# Fitting an antibody to a tautomerase, side chain by side chain

An arginine stands out on this tautomerase from Rhodanobacteraceae: a long, positively charged side chain that both chains of our antibody Fv reach toward. Around it lie acidic residues, small hydrophobic patches and accessible backbone. Nothing here is measured, since every structure and outcome comes from a computer prediction.

The target: MPIISVQMLSGRTPAQKSSFIKQVADIAVQTLEVPERAVTIVLTEISADDWGVGGRTMAEIRATSPEPTSA

The starting antibody: VH: QVQLQQPGAELVQPGTSVRLSCKASGYTFTTYWMHWVKQRPGQGLEWIGEILPKSGKANYNEKFKTKATLTVDKSSSTAYMQLSSLTSEDSAVYYCTRERRLSSSDDYWGQGTLVTVSA VL: DIQMTQSPASLSASVGETVTITCRASGNIGDRLAWYQQKQGKSPQLLVYNADILADGVPSRFSGSESGTQYSLKINSLQPEDFGSYYCQHLGPDTITFGSGTKLELK

Modelled complex:
Amino acid sequence: MPIISVQMLSGRTPAQKSSFIKQVADIAVQTLEVPERAVTIVLTEISADDWGVGGRTMAEIRATSPEPTSA
Amino acid sequence: QVQLQQPGAELVQPGTSVRLSCKASGYTFTTYWMHWVKQRPGQGLEWIGEILPKSGKANYNEKFKTKATLTVDKSSSTAYMQLSSLTSEDSAVYYCTRERRLSSSDDYWGQGTLVTVSA
Amino acid sequence: DIQMTQSPASLSASVGETVTITCRASGNIGDRLAWYQQKQGKSPQLLVYNADILADGVPSRFSGSESGTQYSLKINSLQPEDFGSYYCQHLGPDTITFGSGTKLELK
Repeated sequence: MPIISVQMLSGRTPAQKSSFIKQVADIAVQTLEVPERAVTIVLTEISADDWGVGGRTMAEIRATSPEPTSA
Repeated sequence: QVQLQQPGAELVQPGTSVRLSCKASGYTFTTYWMHWVKQRPGQGLEWIGEILPKSGKANYNEKFKTKATLTVDKSSSTAYMQLSSLTSEDSAVYYCTRERRLSSSDDYWGQGTLVTVSA
Repeated sequence: DIQMTQSPASLSASVGETVTITCRASGNIGDRLAWYQQKQGKSPQLLVYNADILADGVPSRFSGSESGTQYSLKINSLQPEDFGSYYCQHLGPDTITFGSGTKLELK
């Protein structure tokens, strides 16, 4: 009975998380040969205030960096 | 369109074996578990087991472990269930149904095969 | 294995009445419960999945609910097409278990 735990920065939509869970479950069924009902997937969303890289939070890093260009 | 095709009926003699078929179409046969369910006349549903066509791996309800054998033919997208040592207790309708994913309303069942074990 | 105790075994009701069918699980099953309807001579058809989510195309007079290990299917304002048999299903990690069924008959 596999458990797949994913830690990620917050900000994904419910639709993105749902799609991710469905697709990862499909991979588990095919490669681990288990029924989908036996697969548990846990997403842990982590605030940028709680995500540290190189001694800084992601919130601190984002606040001092140029804002990423997005279309 | 997803379809699971089963023969309507099988008339068999006690002590023999029968192999029931379930031909799948309209989806990727190898990646969904196929289930088998028994229903005796006027009675409820019993889960027999499941098979993953990609590998042929099967899981069984303990009650049916010596009665039923699940196999597949990937080239014809057909699942099979063999029932051995038939008795009157095996007279029932047998359904195949594709694994329903937990968050989906997709629900696909065969029409069922009526197996009659006659003296 | 988890056992599903379904009640009542049979139920007589009139068109327009509201009925409730229950399944009690022998242990904690969370939302791993579905409800099926089976009309005479037909394959089972999904009504409710994940305990309380209506399947596509199922009329809103059907609803599922959960309280602890007890699961209920409620049918408001029965219609003639609602008579038939009903089964709960537990989707266990190793095994699948159906309730014993409830036959809903026109009074």

Numbering runs sequentially along each chain. Antibody residues are marked heavy or light, and all others belong to the target.

At the start, Arg37 forms a salt bridge with heavy Glu50 and lies against heavy Leu102 and light Ile96. Heavy Trp33 covers Val34 and Pro35, CDR-H2 meets Glu33, and CDR-H3 reaches Asp26 and Glu36. Each variant is compared with the parent, the best design up to that point.

## Light Pro93→Met

What does methionine do at this CDR-L3 position? Predicted affinity is essentially unchanged, and the parent stays.

Proline rests against the target's Met1. The longer, flexible methionine keeps that contact and also reaches Ala38, but the extra hydrophobic contact brings no evident benefit.

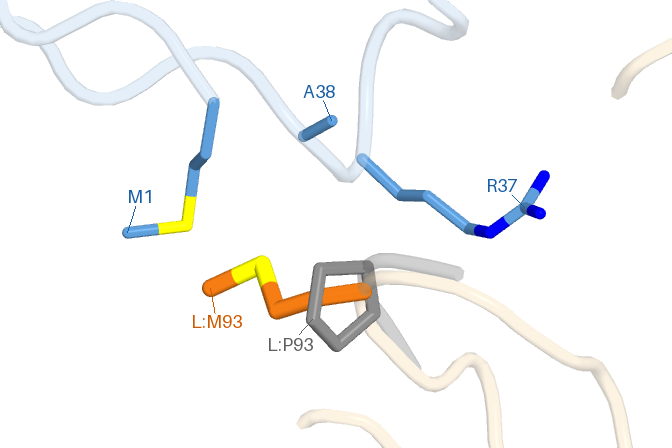
Light Pro93→Met near Met1, Arg37 and Ala38, with the old side chain gray, the new one orange and target residues blue. These views use one predicted model apiece and draw its polar contacts as dashes; some don't hold up in repeat predictions, and the text doesn't count them.

## Heavy Arg101→Tyr / light Gly92→His

How do aromatic rings fare in CDR-H3 and CDR-L3? The pair is predicted to improve binding and becomes the parent.

Heavy Arg101 forms a salt bridge with Asp26 and lies against Glu36. Tyrosine instead hydrogen-bonds to Asp26 and rests against both Glu36 and Lys22, plausibly a more comfortable neighbor for that lysine than another positive charge. Light His92 keeps glycine's backbone hydrogen bond to Arg37, and light Pro93 gains one. Since the replacements arrive together, neither can take sole credit.

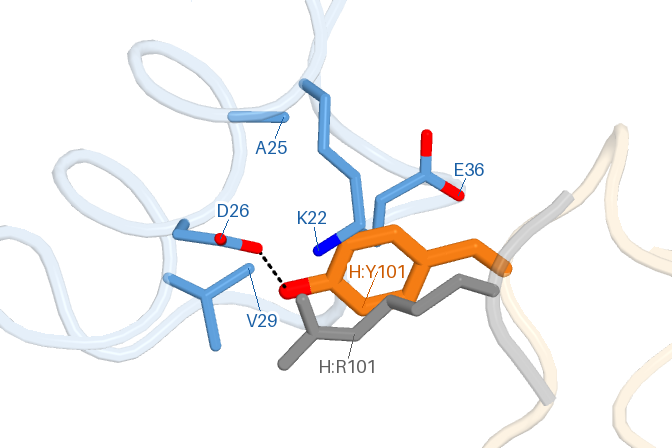
Heavy Arg101→Tyr with Lys22, Asp26 and Glu36.

## Light Arg32→Pro

Can proline stand in for arginine in CDR-L1? The modelled interaction gets weaker.

In the parent, light Arg32 hydrogen-bonds to the backbone of Arg37. Proline has neither the reach nor a hydrogen to donate, and makes no lasting contact. Light Asp94 also loses its backbone bond to Arg37, suggesting a looser hold on that residue.

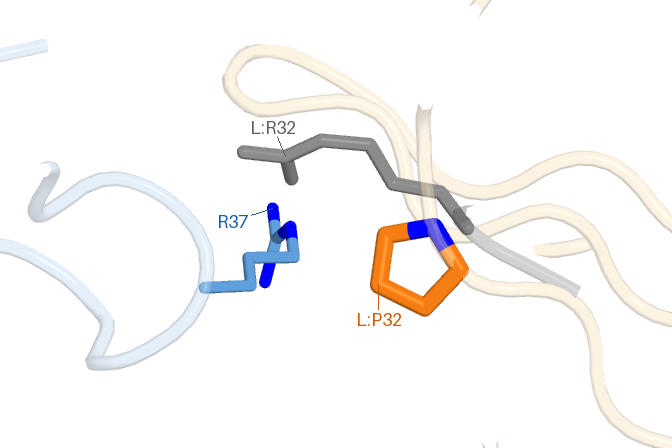
Light Arg32→Pro beside Arg37.

## Heavy Tyr101→Gln

What happens with glutamine at this CDR-H3 position? The replacement is expected to reduce affinity.

Glutamine still lies against Glu36 but loses tyrosine's hydrogen bond to Asp26 and its contact with Lys22. A new salt bridge from heavy Glu99 to Arg37 does not compensate. Polarity alone seems insufficient: the ring probably provides both a broad surface and the reach to place a hydroxyl at Asp26.

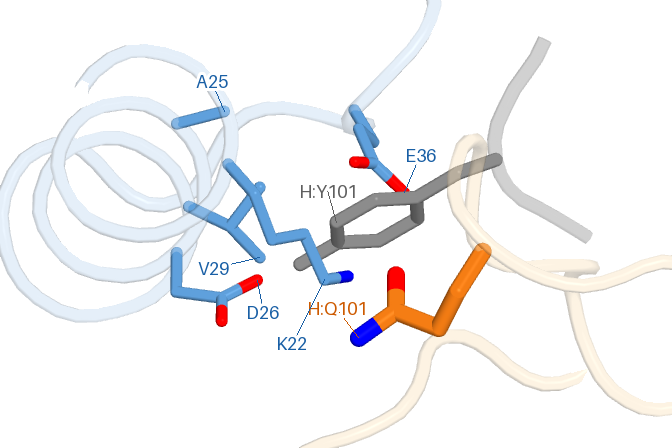
Heavy Tyr101→Gln with Lys22, Asp26 and Glu36.

## Heavy Leu102→Asn

And asparagine at the next position along? Predicted affinity falls sharply.

Leucine packs against Arg37 while its backbone hydrogen-bonds to Glu36. With asparagine, the model cannot place the antibody reliably, so there are no new contacts to read. The side chains are similar in size, which suggests that leucine's hydrophobicity matters. Arginine has a hydrocarbon stem as well as a charged tip, and leucine suits such a surface.

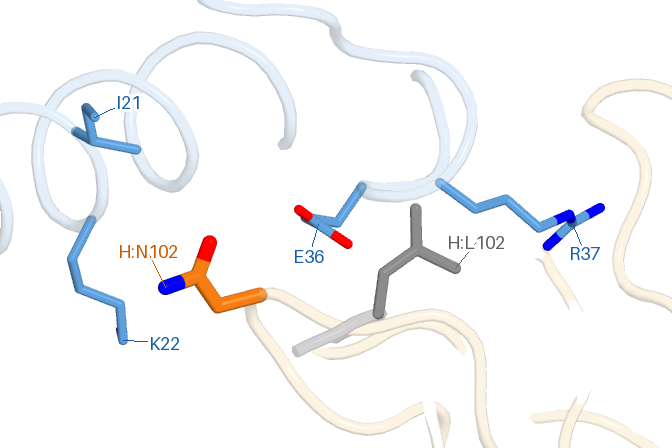
Heavy Leu102→Asn, with the variant laid onto the parent's pose near Lys22, Glu36 and Arg37.

## Heavy Leu52→Phe

What comes of a larger hydrophobic residue in CDR-H2? The modelled interaction gets stronger, and this variant is the new parent.

Leucine touches only Glu33, whereas phenylalanine also spreads over Val29 and Gln30 on the target's helix. Heavy Ser55 gains a hydrogen bond to Glu33. The broader coverage appears to outweigh lost contacts between heavy Tyr101 and Lys22 and between heavy Glu50 and Pro35.

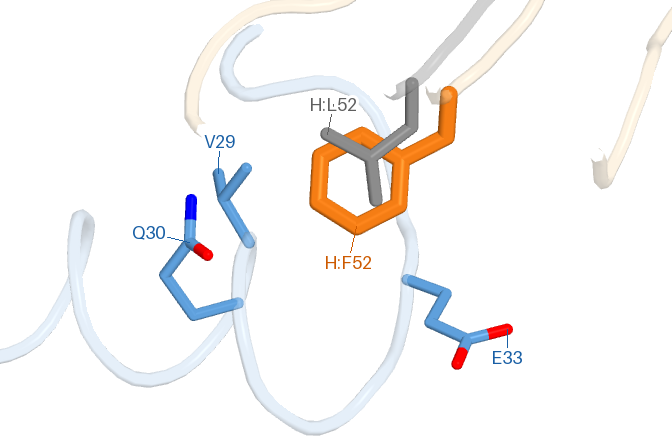
Heavy Leu52→Phe with Val29, Gln30 and Glu33.

## Heavy Phe52→His / heavy Glu99→Arg

How does a polar ring in CDR-H2 combine with a charge reversal in CDR-H3? Together they are predicted to impair binding severely.

Histidine stays against Glu33 and hydrogen-bonds to the backbone of Val29, but gives up phenylalanine's packing on Val29 and Gln30. Heavy Glu99 bonds to the backbone of Glu36, while its arginine successor finds no stable partner. Neighbors rearrange too: heavy Arg100 gains a salt bridge to Asp26, and heavy Leu102 loses its bond to Glu36. Either replacement, or both, could be responsible.

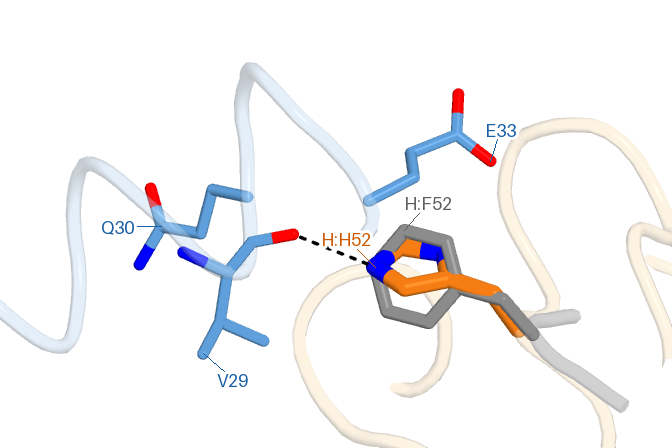
Heavy Phe52→His with Val29, Gln30 and Glu33.

## Heavy Leu102→Asp / light Arg32→Tyr

What about an acid in CDR-H3 with a tyrosine in CDR-L1? This variant is far inferior by the score.

No dependable pose emerges. Both original residues contact Arg37, leucine by packing and arginine by a hydrogen bond to its backbone. Aspartate might look like a partner for Arg37, but it replaces a hydrophobic surface and could bring negative charge close to Glu36. That reading fits the asparagine result, though the tyrosine's share is unknown.

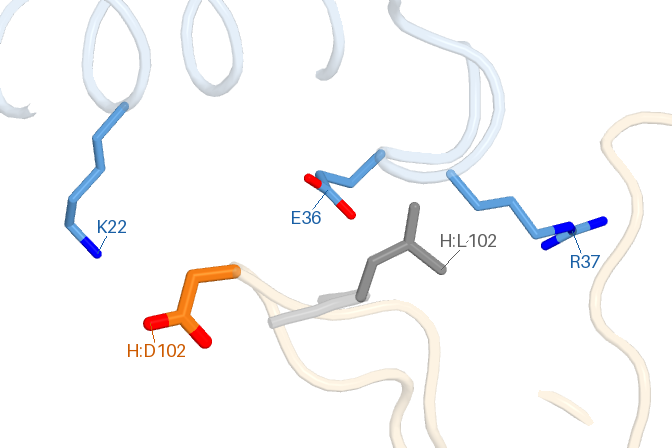
Heavy Leu102→Asp, with the variant laid onto the parent's pose near Lys22, Glu36 and Arg37.

## Heavy Asp107→Gly

Does removing a side chain late in CDR-H3 matter? Predicted affinity hardly moves, and the parent is retained.

Neither aspartate nor glycine makes a lasting contact with the target. Belonging to a CDR does not necessarily put a residue in the interface.

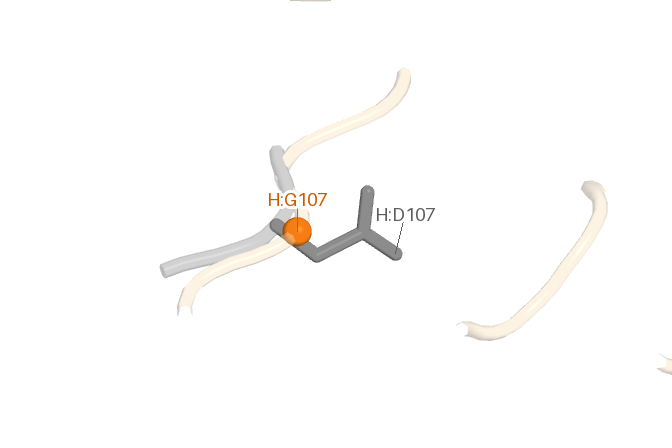
Heavy Asp107→Gly, with no target residue close enough to be drawn.

## Heavy Glu50→Ser / heavy Leu102→Thr

How do small hydroxyl side chains do in CDR-H2 and CDR-H3? They are expected to reduce affinity greatly.

The model yields no trustworthy arrangement of the complex. Serine lacks the charge for glutamate's salt bridge with Arg37, and threonine offers less hydrophobic surface than leucine to the same residue. Arg37 probably loses both kinds of support, but their contributions cannot be separated here.

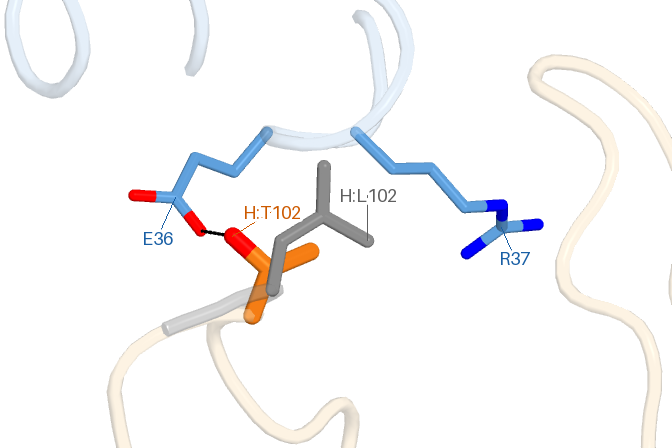
Heavy Leu102→Thr near Glu36 and Arg37.

## Light Thr95→Gln

What does a longer polar residue change in CDR-L3? The variant is about level by the score and is not carried forward.

Threonine only grazes Arg37, and glutamine does the same. Its extra length finds no new partner.

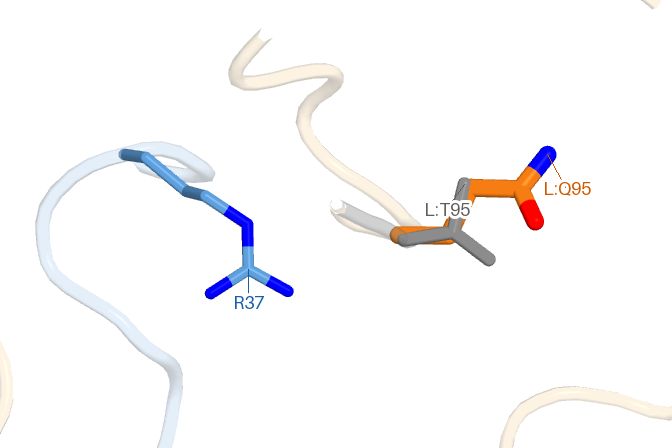
Light Thr95→Gln beside Arg37.

## Heavy Glu50→Tyr

Can tyrosine take glutamate's place in CDR-H2? The modelled interaction becomes much weaker.

The ring settles against Pro35, and the salt bridge from this position to Arg37 is gone. Heavy Glu99 pairs with Arg37 instead but loses its bond to the Glu36 backbone, while light Pro93 loses its backbone bond to Arg37. This single replacement suggests that the negative charge belongs specifically at heavy position 50.

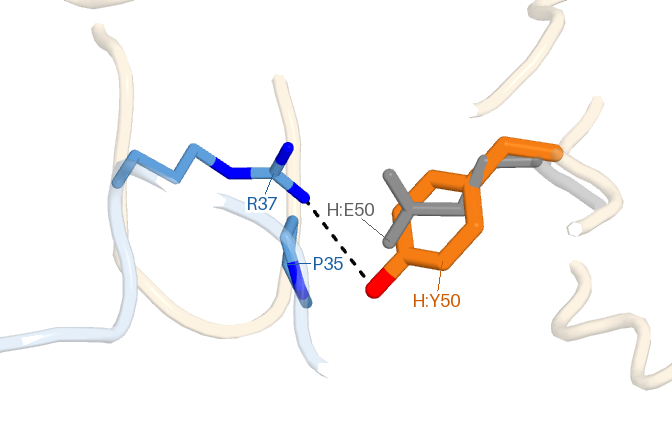
Heavy Glu50→Tyr with Pro35 and Arg37.

## Heavy Lys57→Pro

What does proline do further along CDR-H2? Predicted affinity rises, making this variant the parent.

Lysine's hydrogen bond to the Glu33 backbone gives way to proline packing against that residue. The neighbors gain as well: heavy Lys54 bonds to the Gln30 backbone and lies against Glu33, and heavy Ser55 adds a backbone bond to Glu33. Proline restricts backbone motion, so it may hold the loop in a shape that fits this surface.

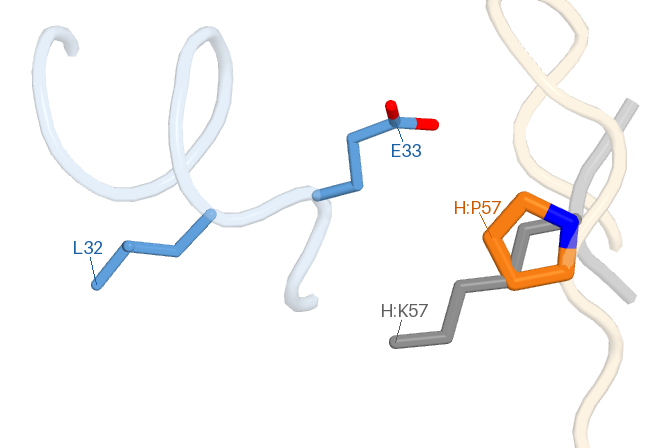
Heavy Lys57→Pro with Leu32 and Glu33.

## Heavy Ser55→Lys

How does a positive charge fare in the middle of that loop? It is predicted to impair binding substantially.

Serine hydrogen-bonds to Glu33 through both its backbone and its hydroxyl. Lysine keeps the backbone bond but otherwise just lies against the glutamate, forming no salt bridge. A short donor seems to fit where a long one overshoots, although this small change in contacts does not fully explain so large a drop.

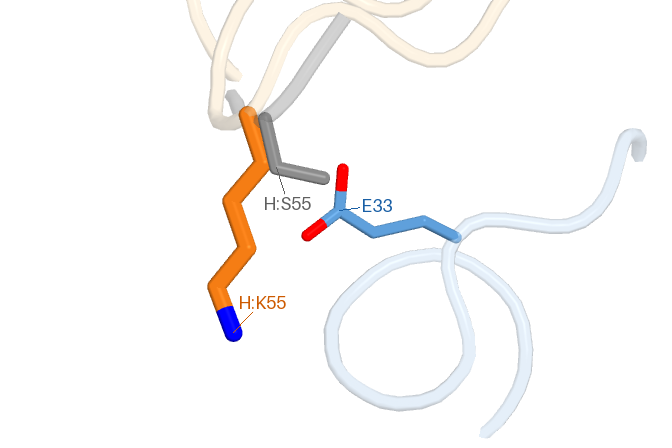
Heavy Ser55→Lys beside Glu33.

## Heavy Leu102→His

Does histidine suit this CDR-H3 position? The variant is inferior by the score.

Leucine's contacts with Glu36 and Arg37 disappear, and histidine instead touches Lys22 and hydrogen-bonds to Asp26. Heavy Tyr101 loses its own bond to Asp26, and heavy Glu99 its bond to Glu36. As with the other polar residues tried here, the likely problem is the loss of a hydrophobic partner for Arg37.

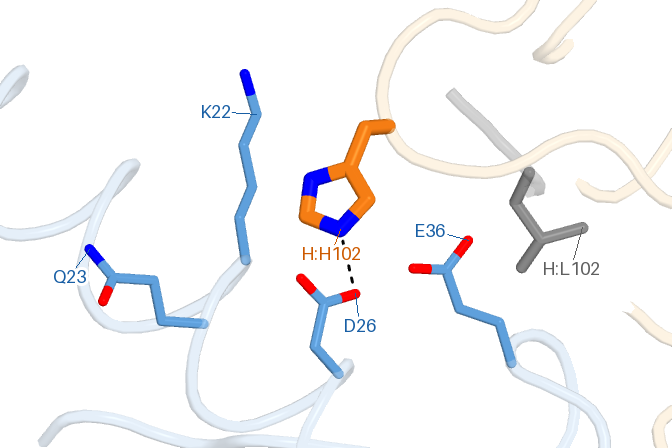
Heavy Leu102→His, with the old binder laid onto the new pose near Lys22, Asp26 and Glu36.

## Heavy Phe52→Leu / light Leu91→Phe

What if CDR-H2 returns to leucine while CDR-L3 takes a phenylalanine? Predicted affinity drops steeply.

Light Phe91 packs against Arg37, which leucine only brushes. Heavy Leu52, however, keeps Glu33 while losing Val29 and Gln30, and heavy Thr31 lets go of Gln30 too. This agrees with the earlier preference for phenylalanine at heavy position 52, but the light-chain replacement may also contribute.

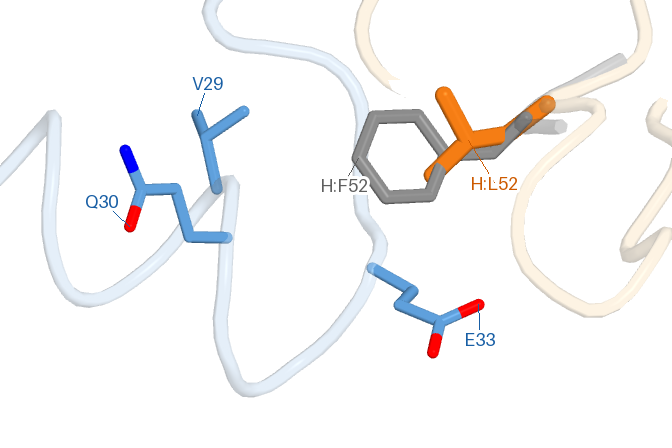
Heavy Phe52→Leu with Val29, Gln30 and Glu33.

## Heavy Lys54→Tyr

How does tyrosine compare with lysine at this CDR-H2 position? It is expected to reduce affinity by a wide margin.

Both side chains lie against Glu33, but only lysine hydrogen-bonds to the Gln30 backbone. CDR-H3 also shifts its contacts, with heavy Glu99 losing its bond to Glu36 and heavy Tyr101 its bond to Asp26. Lysine's flexible, charged arm may help set the antibody's position against the helix.

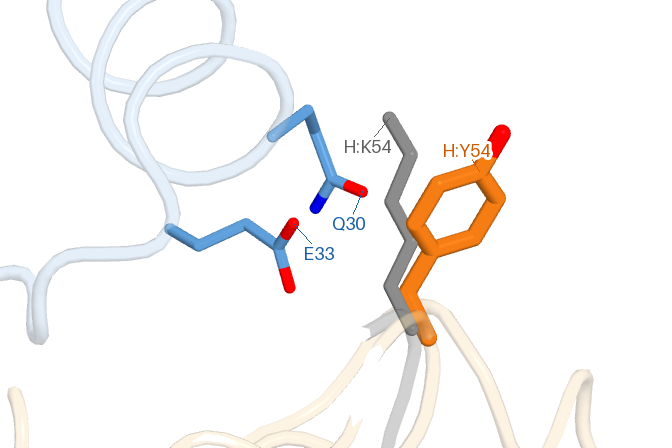
Heavy Lys54→Tyr with Gln30 and Glu33.

## What this target wants from a binder

The best design carries heavy Leu52→Phe / heavy Lys57→Pro / heavy Arg101→Tyr / light Gly92→His. It is far superior to the start by the score, though its modelled interface is only moderately confident.

Its sequence: VH: QVQLQQPGAELVQPGTSVRLSCKASGYTFTTYWMHWVKQRPGQGLEWIGEIFPKSGPANYNEKFKTKATLTVDKSSSTAYMQLSSLTSEDSAVYYCTRERYLSSSDDYWGQGTLVTVSA VL: DIQMTQSPASLSASVGETVTITCRASGNIGDRLAWYQQKQGKSPQLLVYNADILADGVPSRFSGSESGTQYSLKINSLQPEDFGSYYCQHLHPDTITFGSGTKLELK

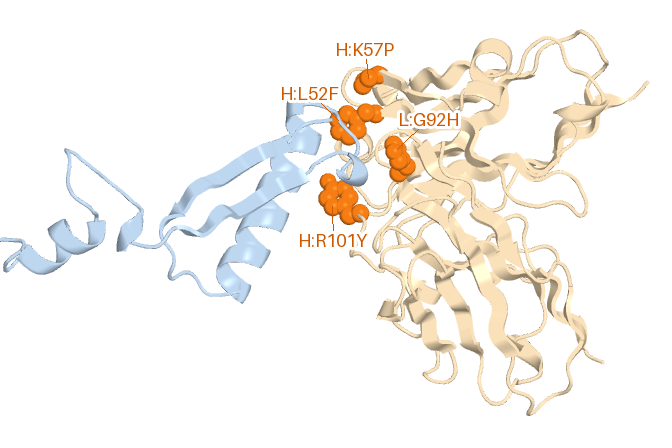
The final complex, with the target pale blue, the binder pale orange and side chains that differ from the start as orange spheres.

The predictions favor surrounding Arg37 with complementary chemistry: an acid at heavy 50, a hydrophobic leucine at heavy 102, and a long donor at light 32 for its backbone. CDR-L3 adds backbone hydrogen bonds, with histidine's own contribution unresolved. Heavy Trp33 and heavy Glu99 hold the stretch from Glu33 to Glu36, though neither is tested alone.

Along the helix, they favor aromatic rings, with phenylalanine at heavy 52 over Val29 and Gln30 and tyrosine at heavy 101 reaching Asp26. Around Glu33, they favor lysine at heavy 54, a small hydroxyl at heavy 55 and proline at heavy 57.

They disfavor polar residues at heavy 102, losing the acid at heavy 50, proline at light 32, and long or bulky substitutes for the serine and lysine in CDR-H2. The replacements tried at light 93, light 95 and heavy 107 make little predicted difference.